# Mutational analysis of a minibinder against a *Methylobacterium* DUF5666 protein

The target is a DUF5666 domain-containing protein from *Methylobacterium*.

Target sequence: MTSPVRRLFLAGLLAIAAIPTARAEPTTVRFRGTVVRADSERLEIRRASGSSLAVQMGPRTRIYAVNGSSLRSIKPESYVSILGASESEPRQASAVTLYSPSERGFEAGSQPWDTGQGARLTAGWVADLQRGAPTRVTVAYNGGQSSFAIPDGTPVTQLSPGEKAMLQPGAAVTIFARSGDDGGLVAGTIAVGRQGVVPGL

Starting minibinder: DEKLKKEFLAIIRNLAKLSKDQQREFVKEFSKKSSEFQKEVLKRASKEDLKNVRLISHSFSDEIPKANKVIENVKEELKKQQ

A model of the two together, with the target as the first chain:
């Protein structure tokens, strides 16, 4: 039986869910872990709990290589994404990703993220950059801008086009998955860390 | 009871539009229900809703191991609707 507090929560969910929405966008979720094995059609990862998860890959699955980078690589014209809490600005960054020119526009905007309570991913163009301890960055996107303080120890990575051959055992990945027609997991995008790097997504 | 099953079904029909915290709470509460309860609700859901339940349950199954039963029950229901 649901407790009185839980029943009120479920009733609240029903009220929100009754609002009509006509969007037909495919649902995407993210999975993180390390590669156990991969072939041209299938990727198996081990998650932080030790559990395994398998996803299918197809010809349209996009692979991105993620390499180490540094705060010095952030420039006024950079396209970046920054993970940070949704609290007051300047938000403290927990990870920064720099994007190669071909990947500009990836996840543009500021949105809730699944990396922790209050986590947001903010992706856009560097509009202001003040180097220091901490480095301060303003990221601009359609609909606004957000400011960040980036501590010196913050992981900084570079995301660029990659290939399935990079999915080697032990590599860290973030998988953007959707449901296939049979209800199986299908990877639309995989960010794979190179040489021990962990994707900042 | 039948009222609670209809409430879960209504949530399922809108699950993909809910916040991550709301989705987590649904997976947590639905996973507590018996397999029979789950199957009765799931047989009333559309194929698209079933796919969303399975996908979202997978995303929380690392922290909510009981969600694995939901995942299996959805898989069985999707087979029946083929």
């Amino acid at each position: 039986m649901t407790s009185p507090v839980r029943r009120l929560f479920l009733a609240g969910l029903l009220a929100i869910a009754a609002i009509p929405t006509a969007r037909a966008e495919p649902t995407t979720v993210r999975f993180r872990g390390t590669v156990v094995r991969a072939d041209s059609e299938r990727l198996e990862i081990r998650r932080a709990s030790g559990s395994s998860l398998a996803v299918q890959m197809g010809p349209r699955t996009r692979i991105y290589a993620v390499n180490g980078s540094s705060l010095r690589s952030i420039k006024p014209e950079s396209y970046v994404s920054i993970l940070g809490a949704s609290e007051s600005e300047p938000r403290q960054a927990s990870a920064v990703t720099l994007y190669s020119p071909s990947e500009r526009g990836f996840e543009a905007g500021s949105q809730p993220w699944d990396t922790g309570q209050g986590a947001r991913l903010t992706a856009g163009w560097v509009a202001d950059l003040q180097r220091g301890a901490p480095t301060r960055v303003t990221v601009a996107y359609n609909g606004g801008q957000s400011s960040f303080a980036i501590p010196d120890g913050t992981p900084v990575t570079q995301l660029s086009p990659g290939e399935k051959a990079m999915l080697q055992p032990g590599a860290a990945v973030t998988i953007f998955a959707r449901s296939g027609d049979d209800g199986g997991l299908v990877a639309g995008t995989i960010a794979v860390g190179r040489q021990g790097v962990v994707p900042g997504l | 009871d039948e009222k609670l099953k209809k409430e879960f079904l209504a949530i399922i029909r809108n699950l993909a539009k809910l916040s991550k915290d709301q989705q987590r709470e649904f997976v947590k509460e639905f996973s507590k229900k018996s397999s029979e309860f789950q199957k009765e609700v799931l047989k009333r859901a559309s194929k698209e809703d079933l796919k969303n339940v399975r996908l979202i349950s997978h995303s929380f199954s690392d922290e909510i191991p009981k969600a694995n039963k939901v995942i299996e029950n959805v898989k069985e229901e999707l087979k029946k609707q083929q």

Every structure and binding outcome here is a computational prediction, not a measurement.

## Binder helices 1 and 2

The first mutant pairs Ala16Val, at a helix 1 position that grazes target Thr27, with Gln22Tyr in helix 2, where glutamine rests against target Leu13. It is predicted to impair binding greatly, so the starting design remains the template. Val16 finds no stable partner, Tyr22 meets target Leu8, Ala11 and Ala15, and the binder moves. Either larger side chain could be responsible.

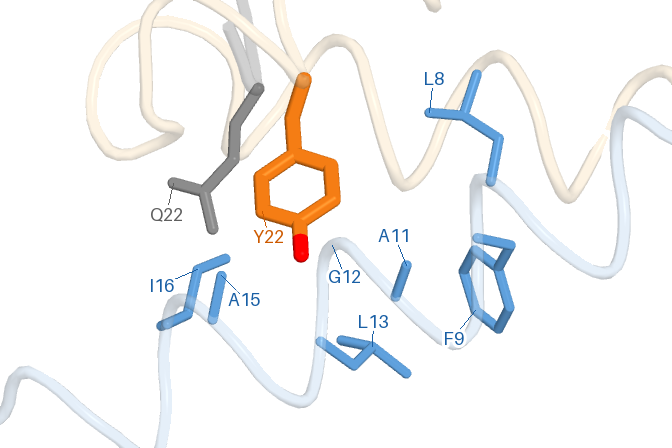
Gln22Tyr near target Leu8, Ala11, Leu13 and Ala15, with the old side chain gray, the new one orange and target residues blue. Each close-up shows one of several predicted models, with close polar atoms joined by dashes; the discussion ignores those that don't recur across predictions.

Leu18Met alters the loop after helix 1, where leucine lies against target Ile16. The score is essentially unchanged, and the template stays. Methionine only brushes target Leu13 and Ile16, suggesting that close packing here matters little.

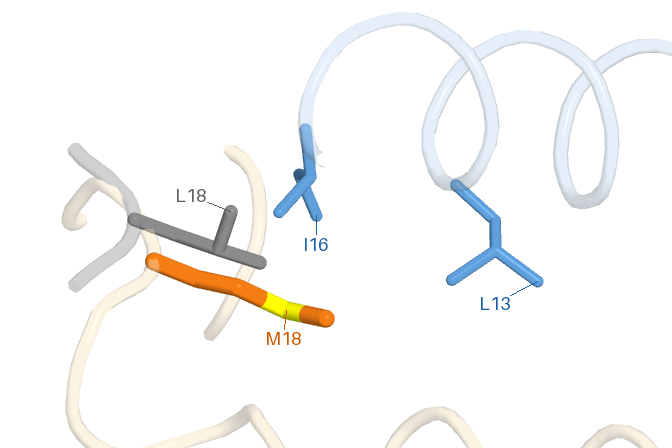
Leu18Met beside target Leu13 and Ile16.

Lys6Arg replaces a helix 1 residue with no lasting target contact. It is computed to be neutral and is not kept. Arginine preserves the charge and likewise stays clear of the target.

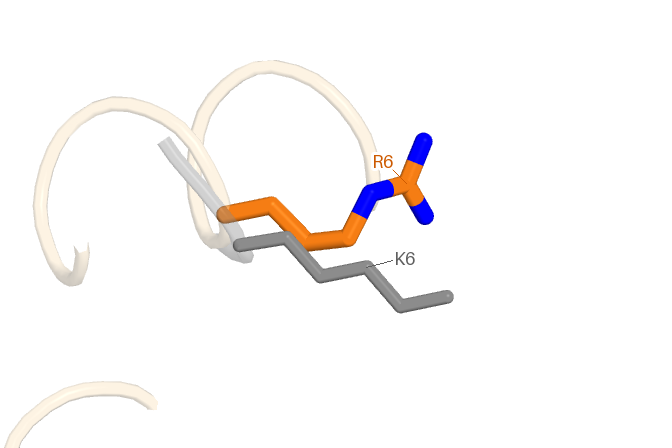
Lys6Arg, with no target residue near enough to draw.

## Helix 4 on the target's strands

His58Asn changes a residue that packs against target Phe31 and Leu185 and shares a backbone hydrogen bond with Arg47. Predicted binding holds steady, and histidine is retained. Asparagine loses Leu185 but keeps the other interactions, so the ring appears dispensable.

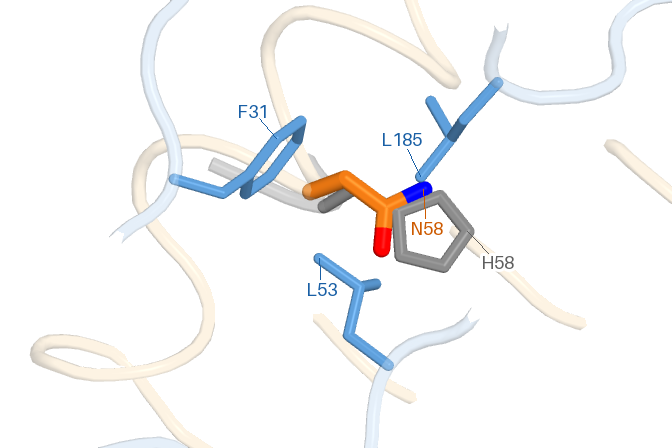
His58Asn among target Phe31, Leu53 and Leu185.

Asp62Gln replaces a carboxylate that forms a salt bridge with target Arg47 and hydrogen bonds with Ser49 and Ser51. This mutant is far inferior by the score and is discarded. Glutamine still bonds to Ser49 and reaches the Ala48 backbone, but the salt bridge and the Ser51 bond disappear. A short, charged side chain probably suits this polar cluster better than a longer, neutral one.

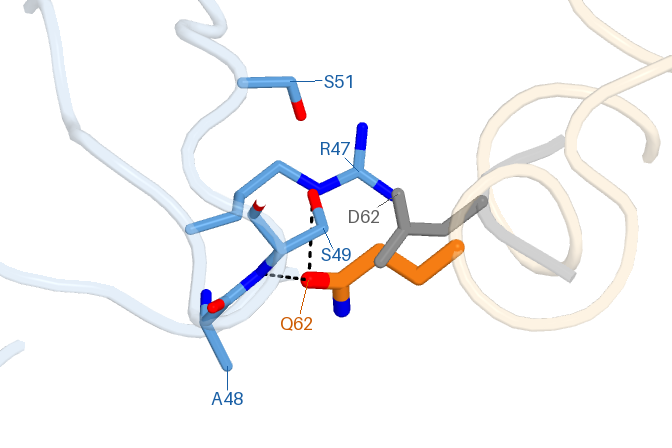
Asp62Gln with target Arg47, Ala48, Ser49 and Ser51.

## Helix 2 and its surroundings

The next mutant combines Arg13Gln, at a helix 1 position without steady target contact, and Glu25Ala, where helix 2 leans on target Phe9. The pair makes no appreciable difference to the score and is set aside. Gln13 remains unengaged, while alanine still reaches Phe9, so that contact seems not to need a carboxylate.

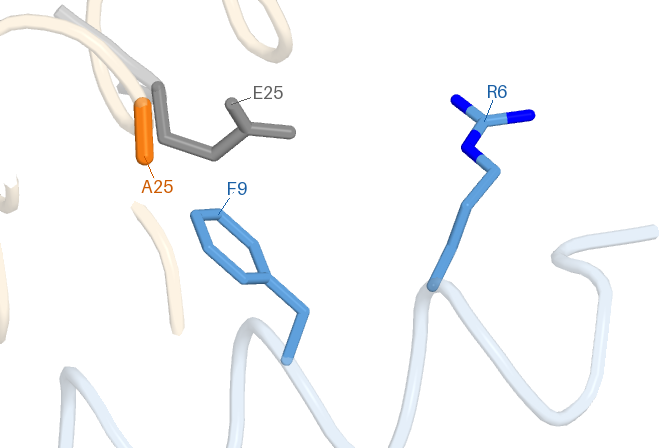
Glu25Ala near target Arg6 and Phe9.

Lys20Arg alters a helix 2 residue in glancing contact with target Thr28 and Val29. It is predicted to strengthen binding and becomes the template. Arginine lightly touches target Val29 and Asp114, whose negative charge may attract it. The binder also shifts: its Leu4 and Phe8 meet target Val5, and its Glu7 forms a salt bridge with target Arg6, while earlier contacts with Leu13, Leu14 and Ala17 lapse. The Val5 contacts also arose in the first mutant, so they alone cannot explain the gain.

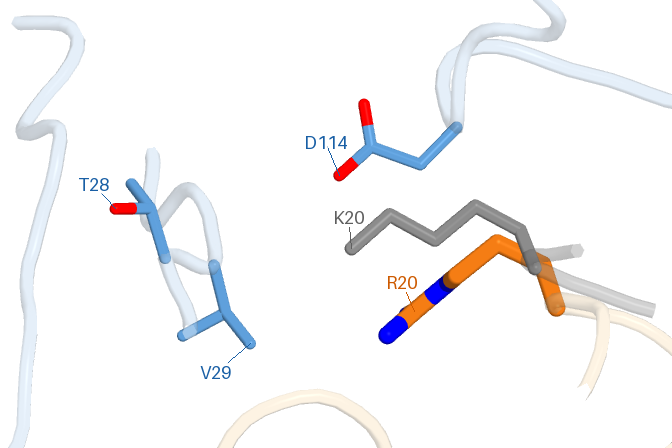
Lys20Arg near target Thr28, Val29 and Asp114.

## The middle of helix 4 and the contacts of helices 1 and 2

Leu55Thr changes a helix 4 residue nestled against target Thr27, Val29 and Arg178. It is computed to be strongly unfavorable, and leucine stays. Threonine gains a hydrogen bond to the target's Ser179 backbone but loses Arg178, and the binder slips from Val5 and Arg6. The new bond apparently cannot replace leucine's larger nonpolar surface.

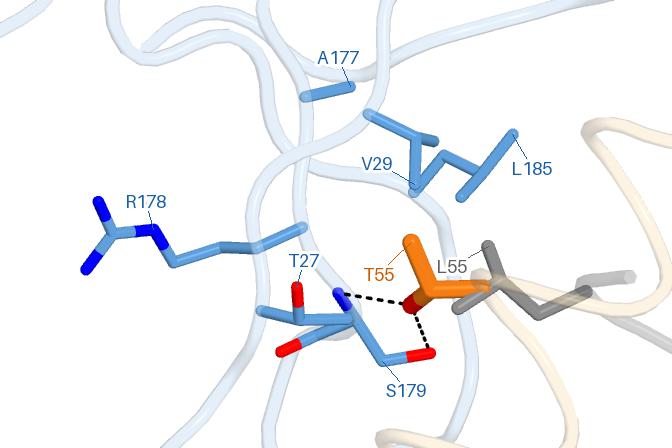
Leu55Thr among target Thr27, Val29, Arg178 and Ser179.

Leu55Met revisits that site alongside Gln22Phe, whose glutamine now lies on target Leu8. The mutant is predicted to weaken binding severely and is dropped. Phe22 has no stable contact. Met55 leaves target Thr27 but adds Ala177, Ser179 and Leu185, showing that wider contact does not guarantee a better design. The two mutations' effects cannot be separated.

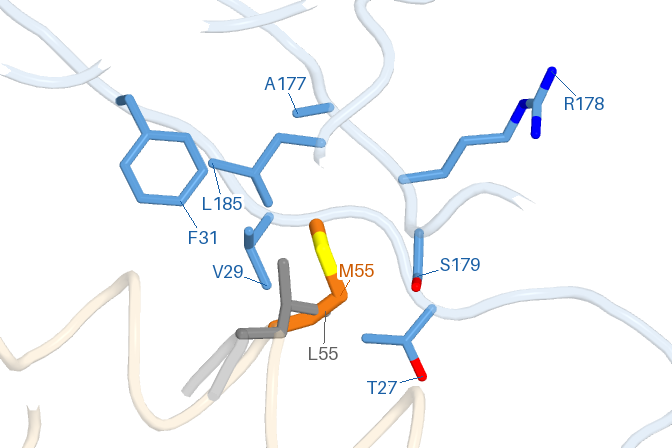
Leu55Met with target Thr27, Val29, Ala177, Arg178, Ser179 and Leu185.

Lys17Val replaces a helix 1 residue that skims target Ile16 and Thr21. The mutant scores about level with the template and is not adopted. Valine settles on target Ile19, while binder Glu7 loses its salt bridge to Arg6. These changes may offset each other, or both may be minor.

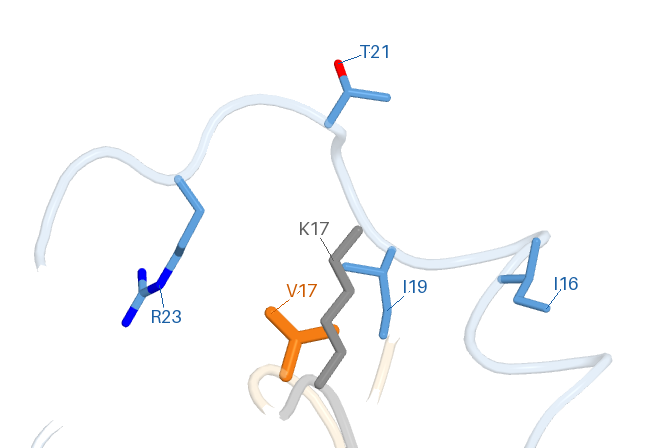
Lys17Val near target Ile16, Ile19 and Thr21.

Ile11Asp and Lys51His come together: the helix 1 isoleucine packs against target Leu8 and Phe9, and the helix 4 lysine against Ser179. The result is much inferior by the score, leaving the template in place. His51 hydrogen bonds to target Ser179 and the Gly180 backbone, but Asp11 makes no stable contact and the binder moves off Val5 and Arg6. Placing a charge against a hydrophobic patch is a plausible cause, although histidine may contribute.

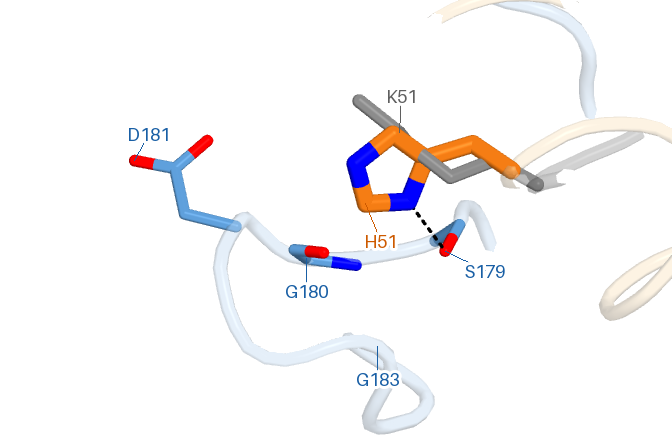
Lys51His beside target Ser179, Gly180 and Asp181.

Leu4Gln alters a helix 1 contact with target Val5, while Leu55Ile changes the residue on Thr27, Val29 and Arg178. The pair is predicted to impair binding and is not retained. Isoleucine keeps those partners and adds Ser179 and Leu185, whereas Gln4 disengages and helix 1 returns toward its starting contacts. Lost hydrophobic packing at position 4 could explain this, as could isoleucine's different branching.

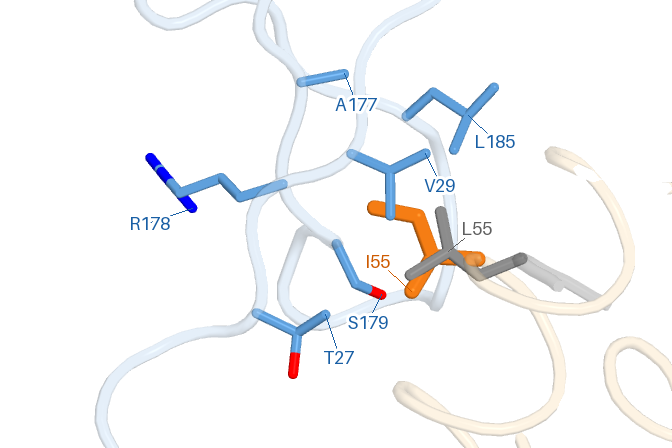
Leu55Ile among target Thr27, Val29, Arg178, Ser179 and Leu185.

## Helix 4 near target residues 178 to 183, and helix 2

Lys33Gln changes a loop residue with no persistent target contact, and Arg54Ala a helix 4 residue that hydrogen bonds to the target's Gly183 backbone. Together they are computed to be favorable, and both enter the template. Gln33 stays unengaged, Ala54 rests on Gly183, and binder Lys47 gains a salt bridge to target Asp181, although binder Ser59 and Asp62 lose some contact. A small residue may sit more easily against this turn, but neither mutation is tested alone.

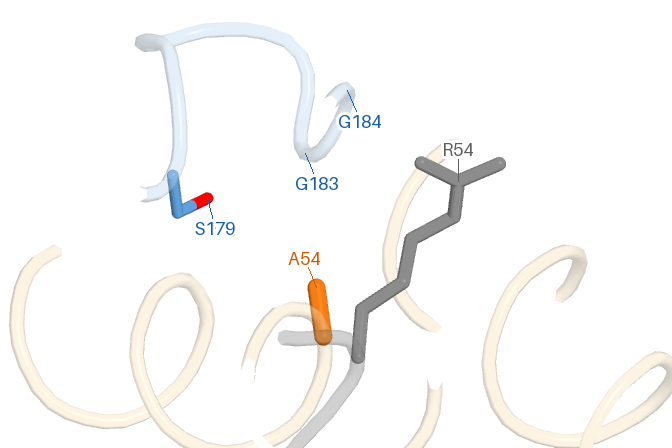
Arg54Ala near target Ser179, Gly183 and Gly184.

Gln22Glu introduces a charge where helix 2 touches target Leu8. Predicted binding is about the same, and glutamine remains. Glutamate preserves the contact, presumably because its shape is so similar.

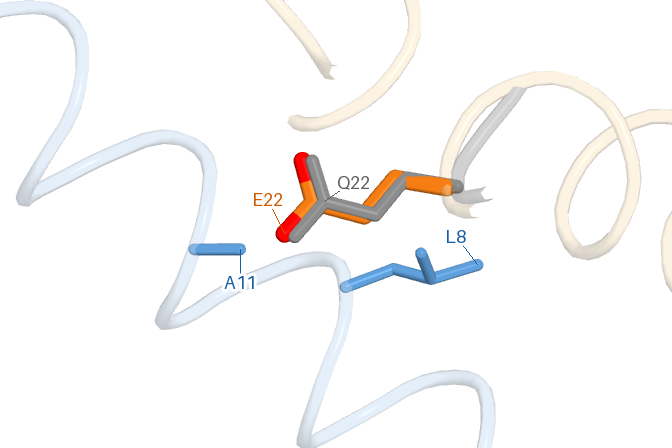
Gln22Glu beside target Leu8 and Ala11.

Phe26Trp enlarges a helix 2 residue that grazes target Leu8, and Leu55Asp replaces the side chain now against Thr27, Thr28, Val29 and Arg178. The mutant is predicted to weaken binding sharply and is rejected. Trp26 only brushes target Leu13. Asp55 hydrogen bonds to Ser179 but abandons Thr27, Thr28 and Val29, and the binder shifts. As with threonine, polar bonding seems a poor substitute for leucine's packing, though tryptophan may share the blame.

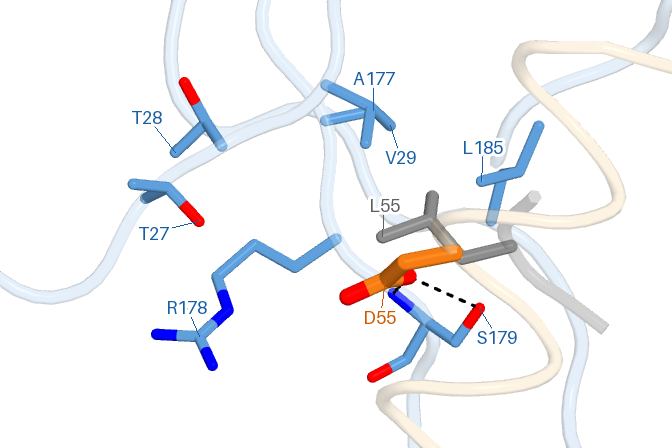
Leu55Asp with target Thr27, Thr28, Val29, Arg178 and Ser179.

## The complete interface

The best design carries Lys20Arg, Lys33Gln and Arg54Ala. It is far superior to the start by the score, and its interface is predicted with confidence.

Final sequence: DEKLKKEFLAIIRNLAKLSRDQQREFVKEFSKQSSEFQKEVLKRASKEDLKNVALISHSFSDEIPKANKVIENVKEELKKQQ

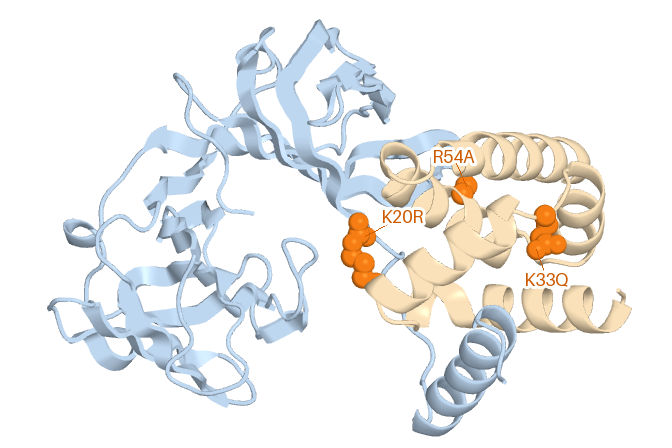
The final complex, with the target pale blue, the binder pale orange and side chains that differ from the start as orange spheres.

On the target's strands, the predictions favor leucine at binder position 55, against Thr27, Thr28, Val29 and Arg178, and a short acidic residue at 62, beside Arg47, Ser49 and Ser51. Single mutations support both preferences, although Asp62 keeps packing and hydrogen bonds without its salt bridge in the final model. Arginine is favored over lysine at 20, near target Asp114.

Paired mutations suggest, less firmly, keeping hydrophobic Leu4 and Ile11 against the target's Val5, Leu8 and Phe9. They also support a small residue at 54 against Gly183 together with glutamine at 33, a combination in which binder Lys47 and Lys51 both pair with target Asp181. Binder positions 6, 13, 17, 18, 25 and 58 tolerate the substitutions tried, and 22 accepts glutamate.

The predictions argue against polar residues at 55 and glutamine at 62 and, more tentatively, against aromatic rings at 22 and polar or charged residues at 4 and 11. In these models, added hydrogen bonds do not compensate for lost nonpolar packing.